Scientist: How does an antibody grip a site where greasy valine and phenylalanine side chains sit among acids, amides and exposed backbone? The target is a DUF1488 domain-containing protein from Gammaproteobacteria, and the binder is an antibody Fv, numbered sequentially along each chain.

Target sequence: MISFPRLECWNPTTNVATVAADVDKNRVLCRISLKILRDQFGASEKKPMQFVVQHRTEIQDAARKLIENSVFEKDGSVLIRACDFTDSKPGQT

Starting Fv: VH: QVQLVQSGAEVKKPGASVKVSCKASGYTFTKYSMNWVRQAPGQGLEWMGEINTGYDKEYYDEKFQGRVTMTRDTSISTAYMELSRLRSDDTAVYYCARALNKLYGSMDYWGQGTTVTVSS VL: DIQMTQSPSFLSASVGDRVTITCRASQSSKLGLAWYQQKPEKAPKRLIYKASNLESGVPSRFSGSGSGTEFTLTISSLQPEDFATYYCQQKYLTTYTFGQGTKLEIK

Predicted starting complex, target first:
């Protein structure tokens, strides 16, 4: 079971947003960079978390896809990339 | 008619490397991950790692971290496992086994096994 | 980190007996739990996936059940061809873990 509590934070040193997911009984951290937020949603550097909240559903859907396909980083986190917002069907890459 | 065919038996000296191949047929190669599982003589099954063939991401058991490399070539539907700095206790049968690329997968088809013997 | 404890390690039973093999996980996800049969010098064969789903072609005398941290494989009427070693396995996130195995001998 995958659920997304509304727990998000920003790391101003790395310019990365973290979105929490719960996979069964374990916390999984889902990360998206400012670059991706800017390129996908037009986010600004001044208030990037407003764009995370505004586009929460899209970010969570991208994270869910990665989790469901068992795609994790070595530390057990999920890294959302630009390609995770596009359909991965054959012939669309 | 899913089939996983592994490369032949290998005899190696301590300190060498071995690379085992696993050629898949009968299914969409990138829809399933490839796992590598070994079994020393008289022992149980030991998971070594998995490669997600679609995303080209690999995950290794900590015991093998730094010694194992798992790769794949989607053009020939083949997965590879290379184990370096071999020791006598690496003597085992090495299996490839596919699993659906999903959170709760398990291994539905297995290769025939490849015997690797490490001796002086 | 998931640890799998399988019991018993060795089981001797007669043809026609009902046998159970138990697998205990330190963390549980019934959706990732599978059972395998392995005969000497053969690759393992999946019997059950997602704790209770019987693989196609597996005799109905095999069944899986369990919840929480404890899961069982049951053979309702043991047959001579059931002589084998049985393994449970769980996948959690990216890690697969096998139980240590149960060698079943038929007397």
């Amino acid at each position: 079971m995958i659920s997304f509590p509304r727990l998000e934070c920003w790391n101003p040193t790395t310019n990365v947003a973290t979105v929490a997911a719960d996979v069964d009984k374990n916390r999984v951290l889902c990360r998206i960079s400012l670059k991706i937020l800017r390129d996908q949603f037009g986010a600004s550097e001044k208030k990037p978390m407003q764009f995370v909240v505004q586009h929460r559903t899209e970010i969570q859907d991208a994270a869910r896809k990665l989790i469901e396909n068992s795609v994790f980083e070595k530390d057990g986190s999920v890294l959302i990339r630009a390609c995770d917002f596009t359909d991965s069907k054959p012939g669309q890459t | 008619q899913v089939q996983l065919v592994q490369s032949g038996a290998e005899v190696k000296k301590p300190g060498a490397s071995v690379k085992v191949s696993c050629k898949a047929s009968g299914y969409t190669f990138t829809k399933y991950s490839m796992n590598w599982v070994r079994q020393a003589p008289g022992q149980g099954l030991e998971w070594m790692g998995e490669i997600n063939t679609g995303y080209d991401k690999e995950y290794y058991d900590e015991k093998f971290q730094g010694r194992v490399t798992m790769t794949r070539d989607t053009s020939i539907s083949t997965a590879y496992m290379e184990l370096s700095r071999l020791r006598s206790d690496d003597t085992a049968v090495y299996y490839c086994a596919r699993a659906l690329n999903k959170l709760y997968g398990s291994m539905d088809y297995w290769g025939q096994g490849t015997t690797v013997t490490v001796s002086s | 980190d998931i640890q799998m404890t399988q019991s018993p390690s060795f089981l001797s039973a007669s043809v026609g007996d009902r046998v159970t093999i138990t697998c205990r996980a330190s963390q549980s996800s019934k959706l990732g739990l599978a059972w395998y049969q392995q005969k000497p010098e053969k690759a393992p064969k999946r019997l059950i996936y997602k704790a209770s789903n019987l693989e196609s072609g597996v005799p109905s005398r095999f069944s899986g059940s369990g919840s929480g941290t404890e899961f069982t494989l049951t053979i309702s009427s043991l047959q001579p061809e059931d002589f084998a070693t049985y393994y449970c396995q769980q996948k959690y996130l990216t890690t697969y873990t096998f139980g240590q195995g149960t060698k079943l001998e038929i007397k």

Colleague: It has to cover the nonpolar surface while finding partners for the polar groups it buries. All structures and binding changes here are computed predictions, not laboratory measurements. Each variant is compared with the parent sequence, the best design up to that point.

Scientist: Heavy-chain Leu103 lies against target Val23, Ile67 and Phe72 and shares a backbone hydrogen bond with Glu68. Light-chain Ser29 grazes target Asp24. Does Leu103→Asn with Ser29→Arg weaken or strengthen the association?

Colleague: It greatly weakens the predicted association, and no reliable pose emerges. Lost nonpolar packing is a plausible cause, but either mutation could contribute.

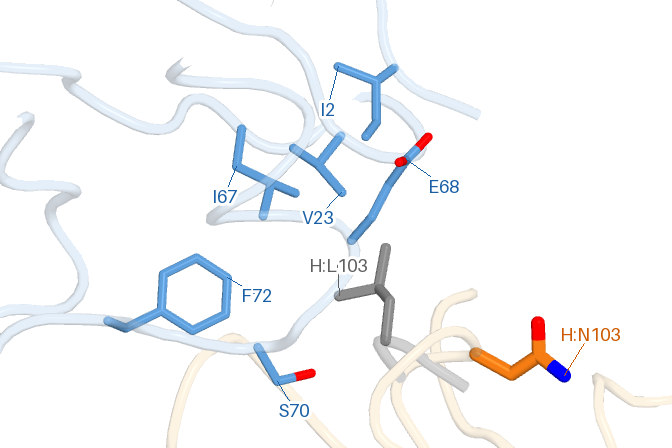
Heavy-chain Leu103→Asn near target Val23, Ile67 and Phe72, with the old side chain gray, the new one orange and the target blue. Each close-up shows one of several predicted models, with close polar atoms joined by dashes; a bond that most other predictions lack is treated as absent in the text.

Scientist: Heavy-chain Tyr104 rests on target Asp24, hydrogen-bonding to it and to the Met1 backbone. Is the antibody a worse binder after heavy-chain Leu103→Lys and Tyr104→Ile?

Colleague: Yes, it is predicted to bind far worse, with no dependable placement. Lysine may put charge against a greasy patch, while isoleucine lacks tyrosine's hydroxyl.

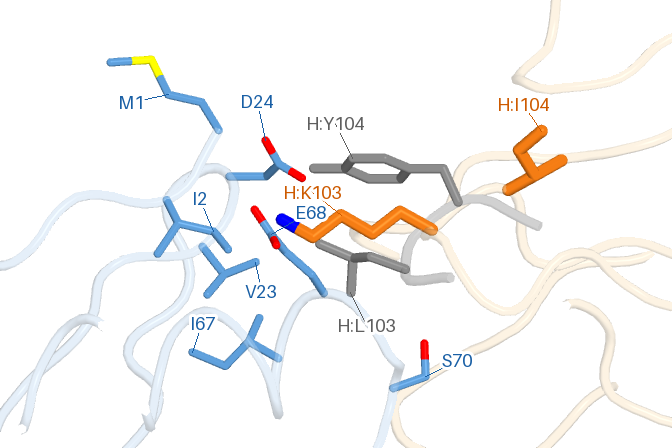
Heavy-chain Leu103→Lys and Tyr104→Ile near target Met1, Val23, Asp24 and Ile67.

Scientist: Heavy-chain Asn52 hydrogen-bonds to the backbone of target Asn69, and light-chain Tyr92 touches and hydrogen-bonds to target Asn26. Do Asn52→Asp and Tyr92→Gly make the antibody stickier?

Colleague: No, it is modelled as about equally sticky, so the parent sequence stays. Asp52 only brushes target Asn69, Ser70 and Val71, and Gly92 has no steady partner. The contacts don't explain why these losses cost so little.

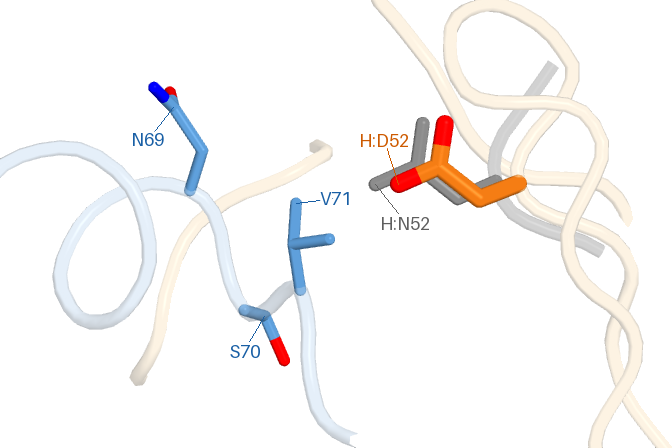
Heavy-chain Asn52→Asp beside target Asn69, Ser70 and Val71.

Scientist: Heavy-chain Lys102 hydrogen-bonds to target Asn69. Could Lys102→Leu, with light-chain Ser29→Leu beside target Asp24, give a tighter hold?

Colleague: No, a looser predicted hold. The pose shifts: Leu102's backbone bonds to target Ser70, and Leu29 makes no lasting contact. Some new packing appears, but heavy-chain Leu103 and Tyr104 and light-chain Lys91 lose hydrogen bonds, which may outweigh it.

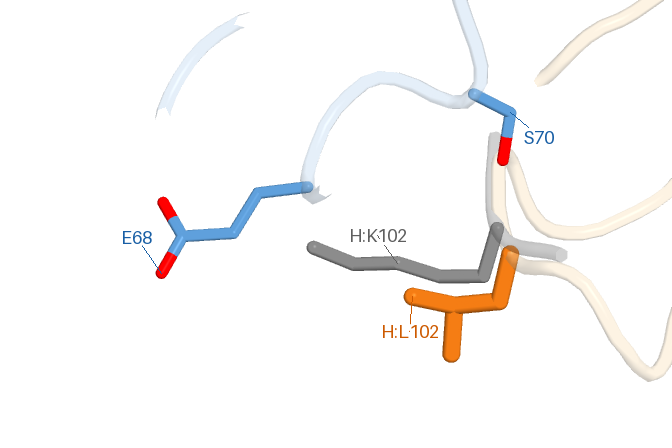
Heavy-chain Lys102→Leu near target Glu68 and Ser70, with the old binder laid onto the new pose.

Scientist: Heavy-chain Asn101 only skims target Glu68 and Asn69. What does Asn101→Leu do to binding?

Colleague: It weakens predicted binding and leaves the pose uncertain. Leucine's shape may fit poorly here, though such faint contacts don't establish a cause.

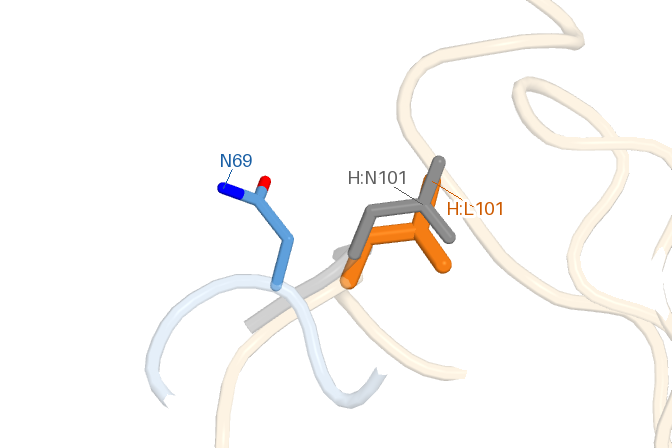
Heavy-chain Asn101→Leu beside target Asn69.

Scientist: Does the antibody attach better with heavy-chain Asn52→Asp alone, at the hydrogen bond to target Asn69?

Colleague: No, it is expected to attach less well, and its placement is unclear. Aspartate cannot donate a hydrogen bond as the amide can, which may matter. Why the same mutation is tolerated alongside light-chain Tyr92→Gly remains unexplained.

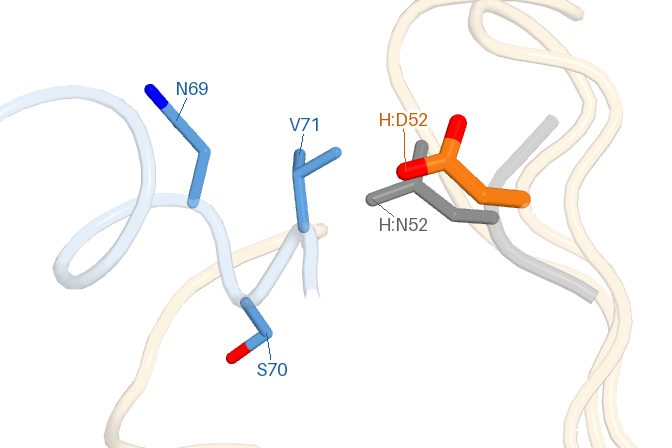
Heavy-chain Asn52→Asp with target Asn69, Ser70 and Val71.

Scientist: Heavy-chain Lys57 lies along target Val71 and forms a salt bridge with Glu73. Does Lys57→Ser weaken or strengthen the association?

Colleague: It weakens the computed association, with no trustworthy pose. Serine is short and neutral, so it probably gives up both the packing and the charge pairing.

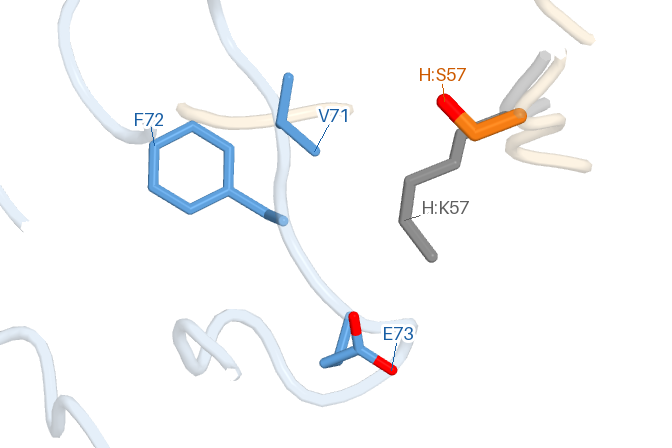
Heavy-chain Lys57→Ser near target Val71, Phe72 and Glu73.

Scientist: Heavy-chain Gly54 has no steady contact, while light-chain Leu93 touches target Val23 and Phe72. Is the antibody a worse binder after Gly54→Phe and Leu93→Phe?

Colleague: No, it is predicted to bind better, and both mutations enter the parent sequence. Phe54 reaches target Pro90. Phe93 covers target Asn26, Val28 and Phe72, and its backbone bonds to Ser70. Heavy-chain Tyr59 and light-chain Tyr92 lose some packing, and heavy-chain Tyr104 loses its bond to target Met1. The rings probably bury more surface, but neither can be credited alone.

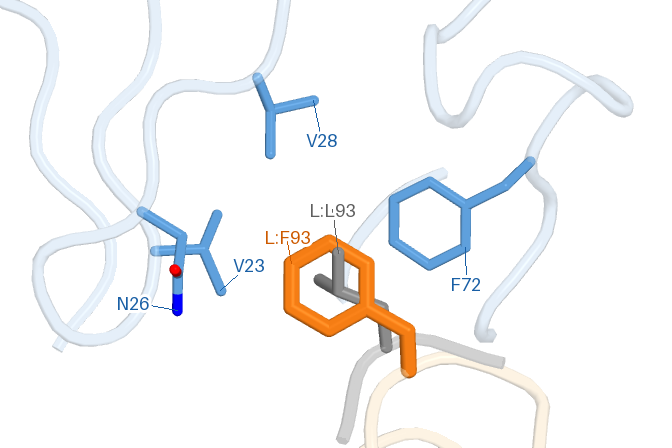
Light-chain Leu93→Phe among target Val23, Asn26, Val28 and Phe72.

Scientist: Heavy-chain Leu103 now rests on target Phe72. Does Leu103→Lys by itself make the antibody stickier?

Colleague: No, far less sticky in the prediction, with no settled pose. This isolates position 103 and suggests that its nonpolar surroundings cannot compensate for burying a charge.

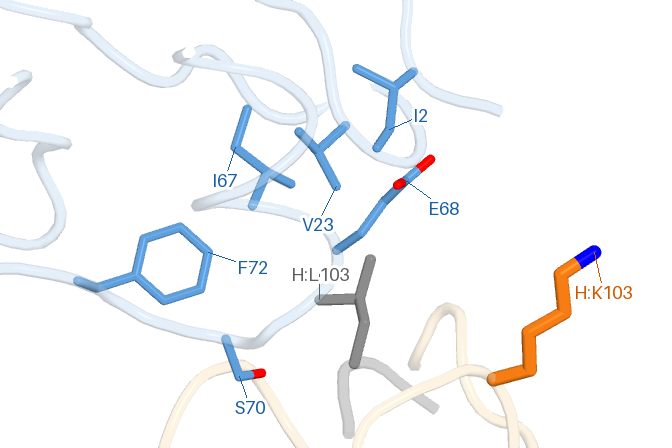
Heavy-chain Leu103→Lys near target Val23, Ile67 and Phe72, with the variant laid onto the earlier pose.

Scientist: Heavy-chain Tyr59 hydrogen-bonds to the backbone of target Ser70 and Phe72. Could Tyr59→Thr give a tighter hold?

Colleague: No, the modelled hold is looser. Threonine keeps no steady contact, probably because its hydroxyl cannot reach as far as tyrosine's.

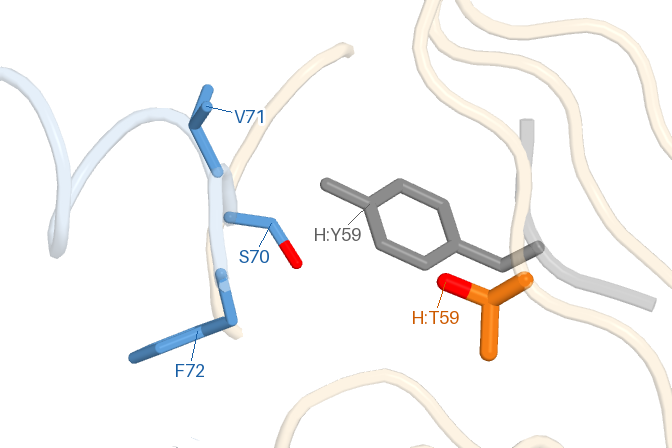
Heavy-chain Tyr59→Thr beside target Ser70, Val71 and Phe72.

Scientist: Heavy-chain Tyr55 nestles among target Leu66, Asn69, Val71 and Pro90. What does Tyr55→Met do together with heavy-chain Leu103→Asn, at the contact with target Phe72?

Colleague: It sharply weakens predicted binding, and the antibody cannot be placed reliably. Losing a broad ring and making a greasy contact polar could each hurt.

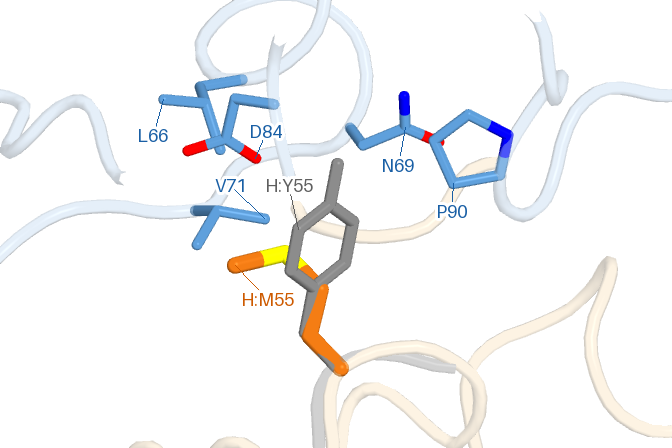
Heavy-chain Tyr55→Met near target Leu66, Asn69, Val71 and Pro90, with the variant laid onto the earlier pose.

Scientist: Heavy-chain Asn101 has no stable contact in this parent sequence. Does the antibody attach better after Asn101→Ile?

Colleague: Yes, it is predicted to attach better, and the mutation is carried forward. Ile101 leans on target Asn69, and heavy-chain Leu103 regains target Ile67. Since leucine fares worse here, greasiness alone is no explanation. Isoleucine's branching near the backbone may suit the loop, or the changed parent sequence may matter.

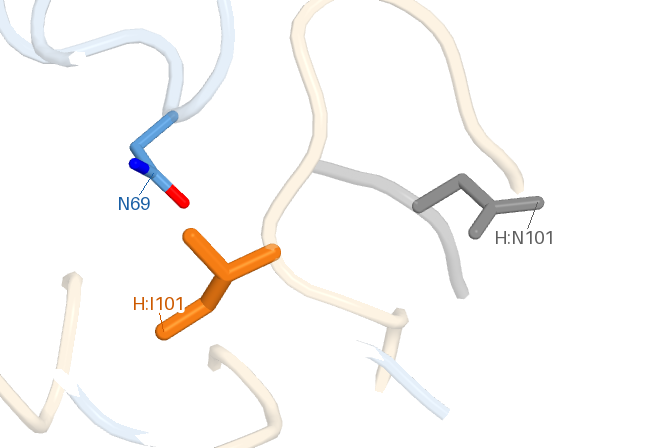
Heavy-chain Asn101→Ile beside target Asn69, with the old binder laid onto the new pose.

Scientist: Heavy-chain Tyr55 now contacts target Leu66, Asn69 and Val71, and light-chain Tyr92 hydrogen-bonds to target Asn26. Does Tyr55→Thr with Tyr92→Phe weaken or strengthen the association?

Colleague: It greatly weakens the modelled association, leaving no credible pose. Threonine may be too small to replace the ring, and phenylalanine lacks the hydroxyl. The earlier tolerance of light-chain Gly92 points tentatively toward heavy-chain position 55.

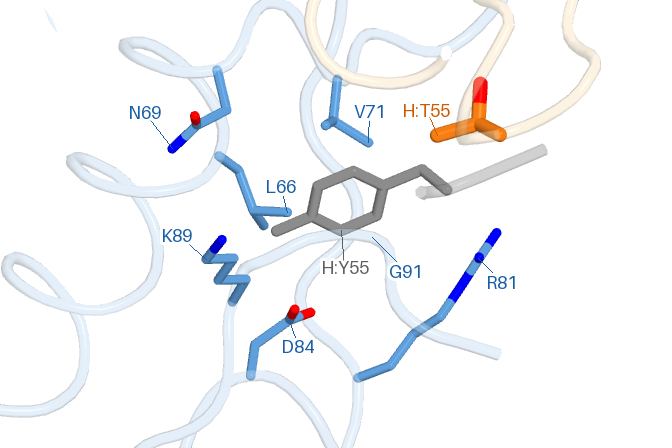
Heavy-chain Tyr55→Thr near target Leu66, Asn69 and Val71.

Scientist: Heavy-chain Lys31 makes no consistent contact. Is the antibody a worse binder after Lys31→Arg?

Colleague: No, it is computed to bind better, and Arg31 joins the parent sequence. Both it and heavy-chain Thr28 meet target Gly91. Heavy-chain Phe54 adds target Ser88, and heavy-chain Tyr55 hydrogen-bonds to target Asn69. The charge is unchanged, so arginine's longer reach and flat end probably help it lie against this loop.

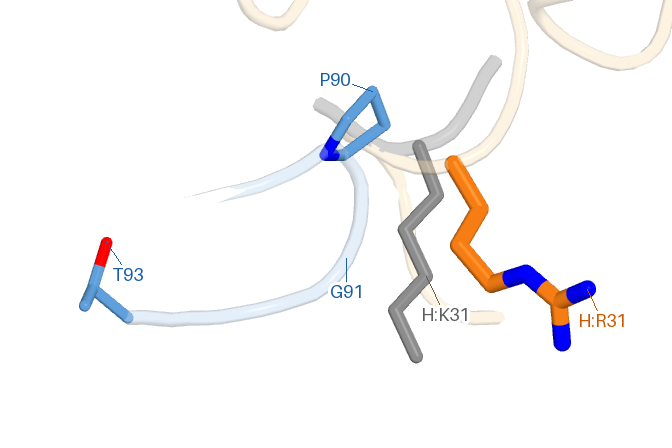
Heavy-chain Lys31→Arg near target Pro90, Gly91 and Thr93.

Scientist: Light-chain Glu55 has no regular partner on the target. Does Glu55→Gln make the antibody stickier?

Colleague: No, it is predicted to be about equally sticky, and the mutation is not kept. Glutamine finds no partner either, so this charge probably matters little to the interface.

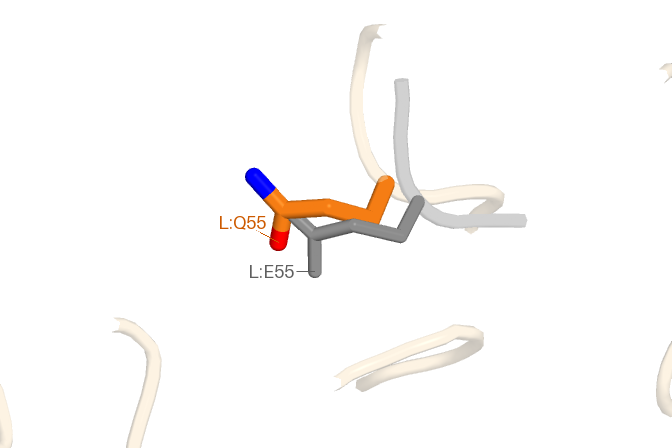
Light-chain Glu55→Gln, with no target residue close enough to draw.

Scientist: Heavy-chain Asn52 still bonds to the backbone of target Asn69, and heavy-chain Phe54 spans target Ser88, Lys89 and Pro90. Could Asn52→Gln with Phe54→Tyr give a tighter hold?

Colleague: No, a far looser predicted hold. Gln52 bonds to the backbone of target Asn69 and Ser70, and light-chain Phe93 gains a backbone bond to that serine. However, Tyr54 keeps only target Pro90, which heavy-chain Ile101 stops touching. Lost packing may outweigh the added hydrogen bonds, though neither mutation is isolated.

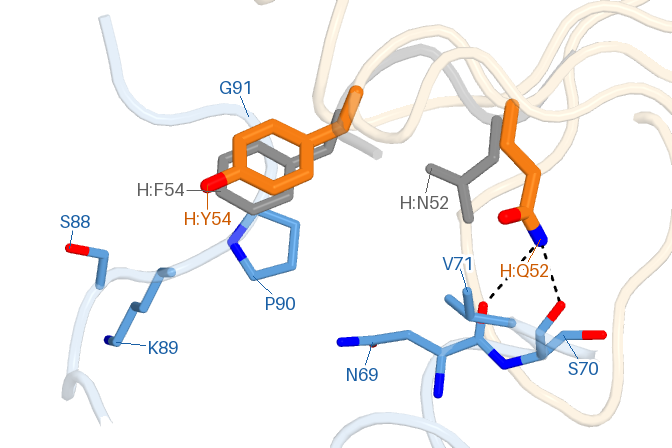
Heavy-chain Asn52→Gln and Phe54→Tyr near target Asn69, Ser70, Ser88, Lys89 and Pro90.

Scientist: Which design is best overall?

Colleague: The one carrying heavy-chain Lys31→Arg, Gly54→Phe and Asn101→Ile with light-chain Leu93→Phe. It is predicted to bind far better than the start, with a confidently modelled interface.

Final Fv: VH: QVQLVQSGAEVKKPGASVKVSCKASGYTFTRYSMNWVRQAPGQGLEWMGEINTFYDKEYYDEKFQGRVTMTRDTSISTAYMELSRLRSDDTAVYYCARALIKLYGSMDYWGQGTTVTVSS VL: DIQMTQSPSFLSASVGDRVTITCRASQSSKLGLAWYQQKPEKAPKRLIYKASNLESGVPSRFSGSGSGTEFTLTISSLQPEDFATYYCQQKYFTTYTFGQGTKLEIK

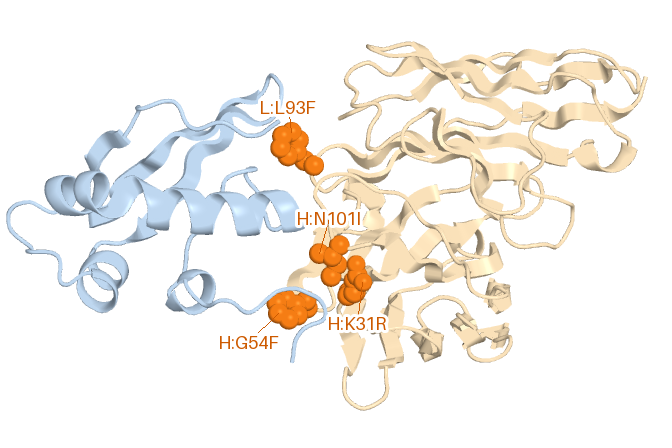
The final complex, with the target pale blue, the binder pale orange and the side chains that differ from the start as orange spheres.

Scientist: What does this target want from a binder?

Colleague: The predictions favor nonpolar cover around target Phe72, supplied by heavy-chain Leu103 and light-chain Phe93. They also favor broad or branched side chains along the target loop from Ser88 to Gly91: heavy-chain Arg31, Phe54, Tyr55 and Ile101, the last two also meeting target Asn69. The two new phenylalanines are supported only as a pair.

Between these patches, the favored polar groups have the reach to meet their partners. Heavy-chain Asn52 offers an amide and Tyr59 a hydroxyl to the target backbone, while heavy-chain Lys57 pairs with target Glu73.

In the heavy chain, the predictions argue against charge, and probably polarity generally, at 103, against short replacements at 57 and 59, and against aspartate alone at 52. Losing the ring at 55 looks costly too, though that evidence comes only from paired mutations. At 101, leucine should not be assumed to stand in for isoleucine, and extra hydrogen bonds appear to be a poor trade when packing is lost.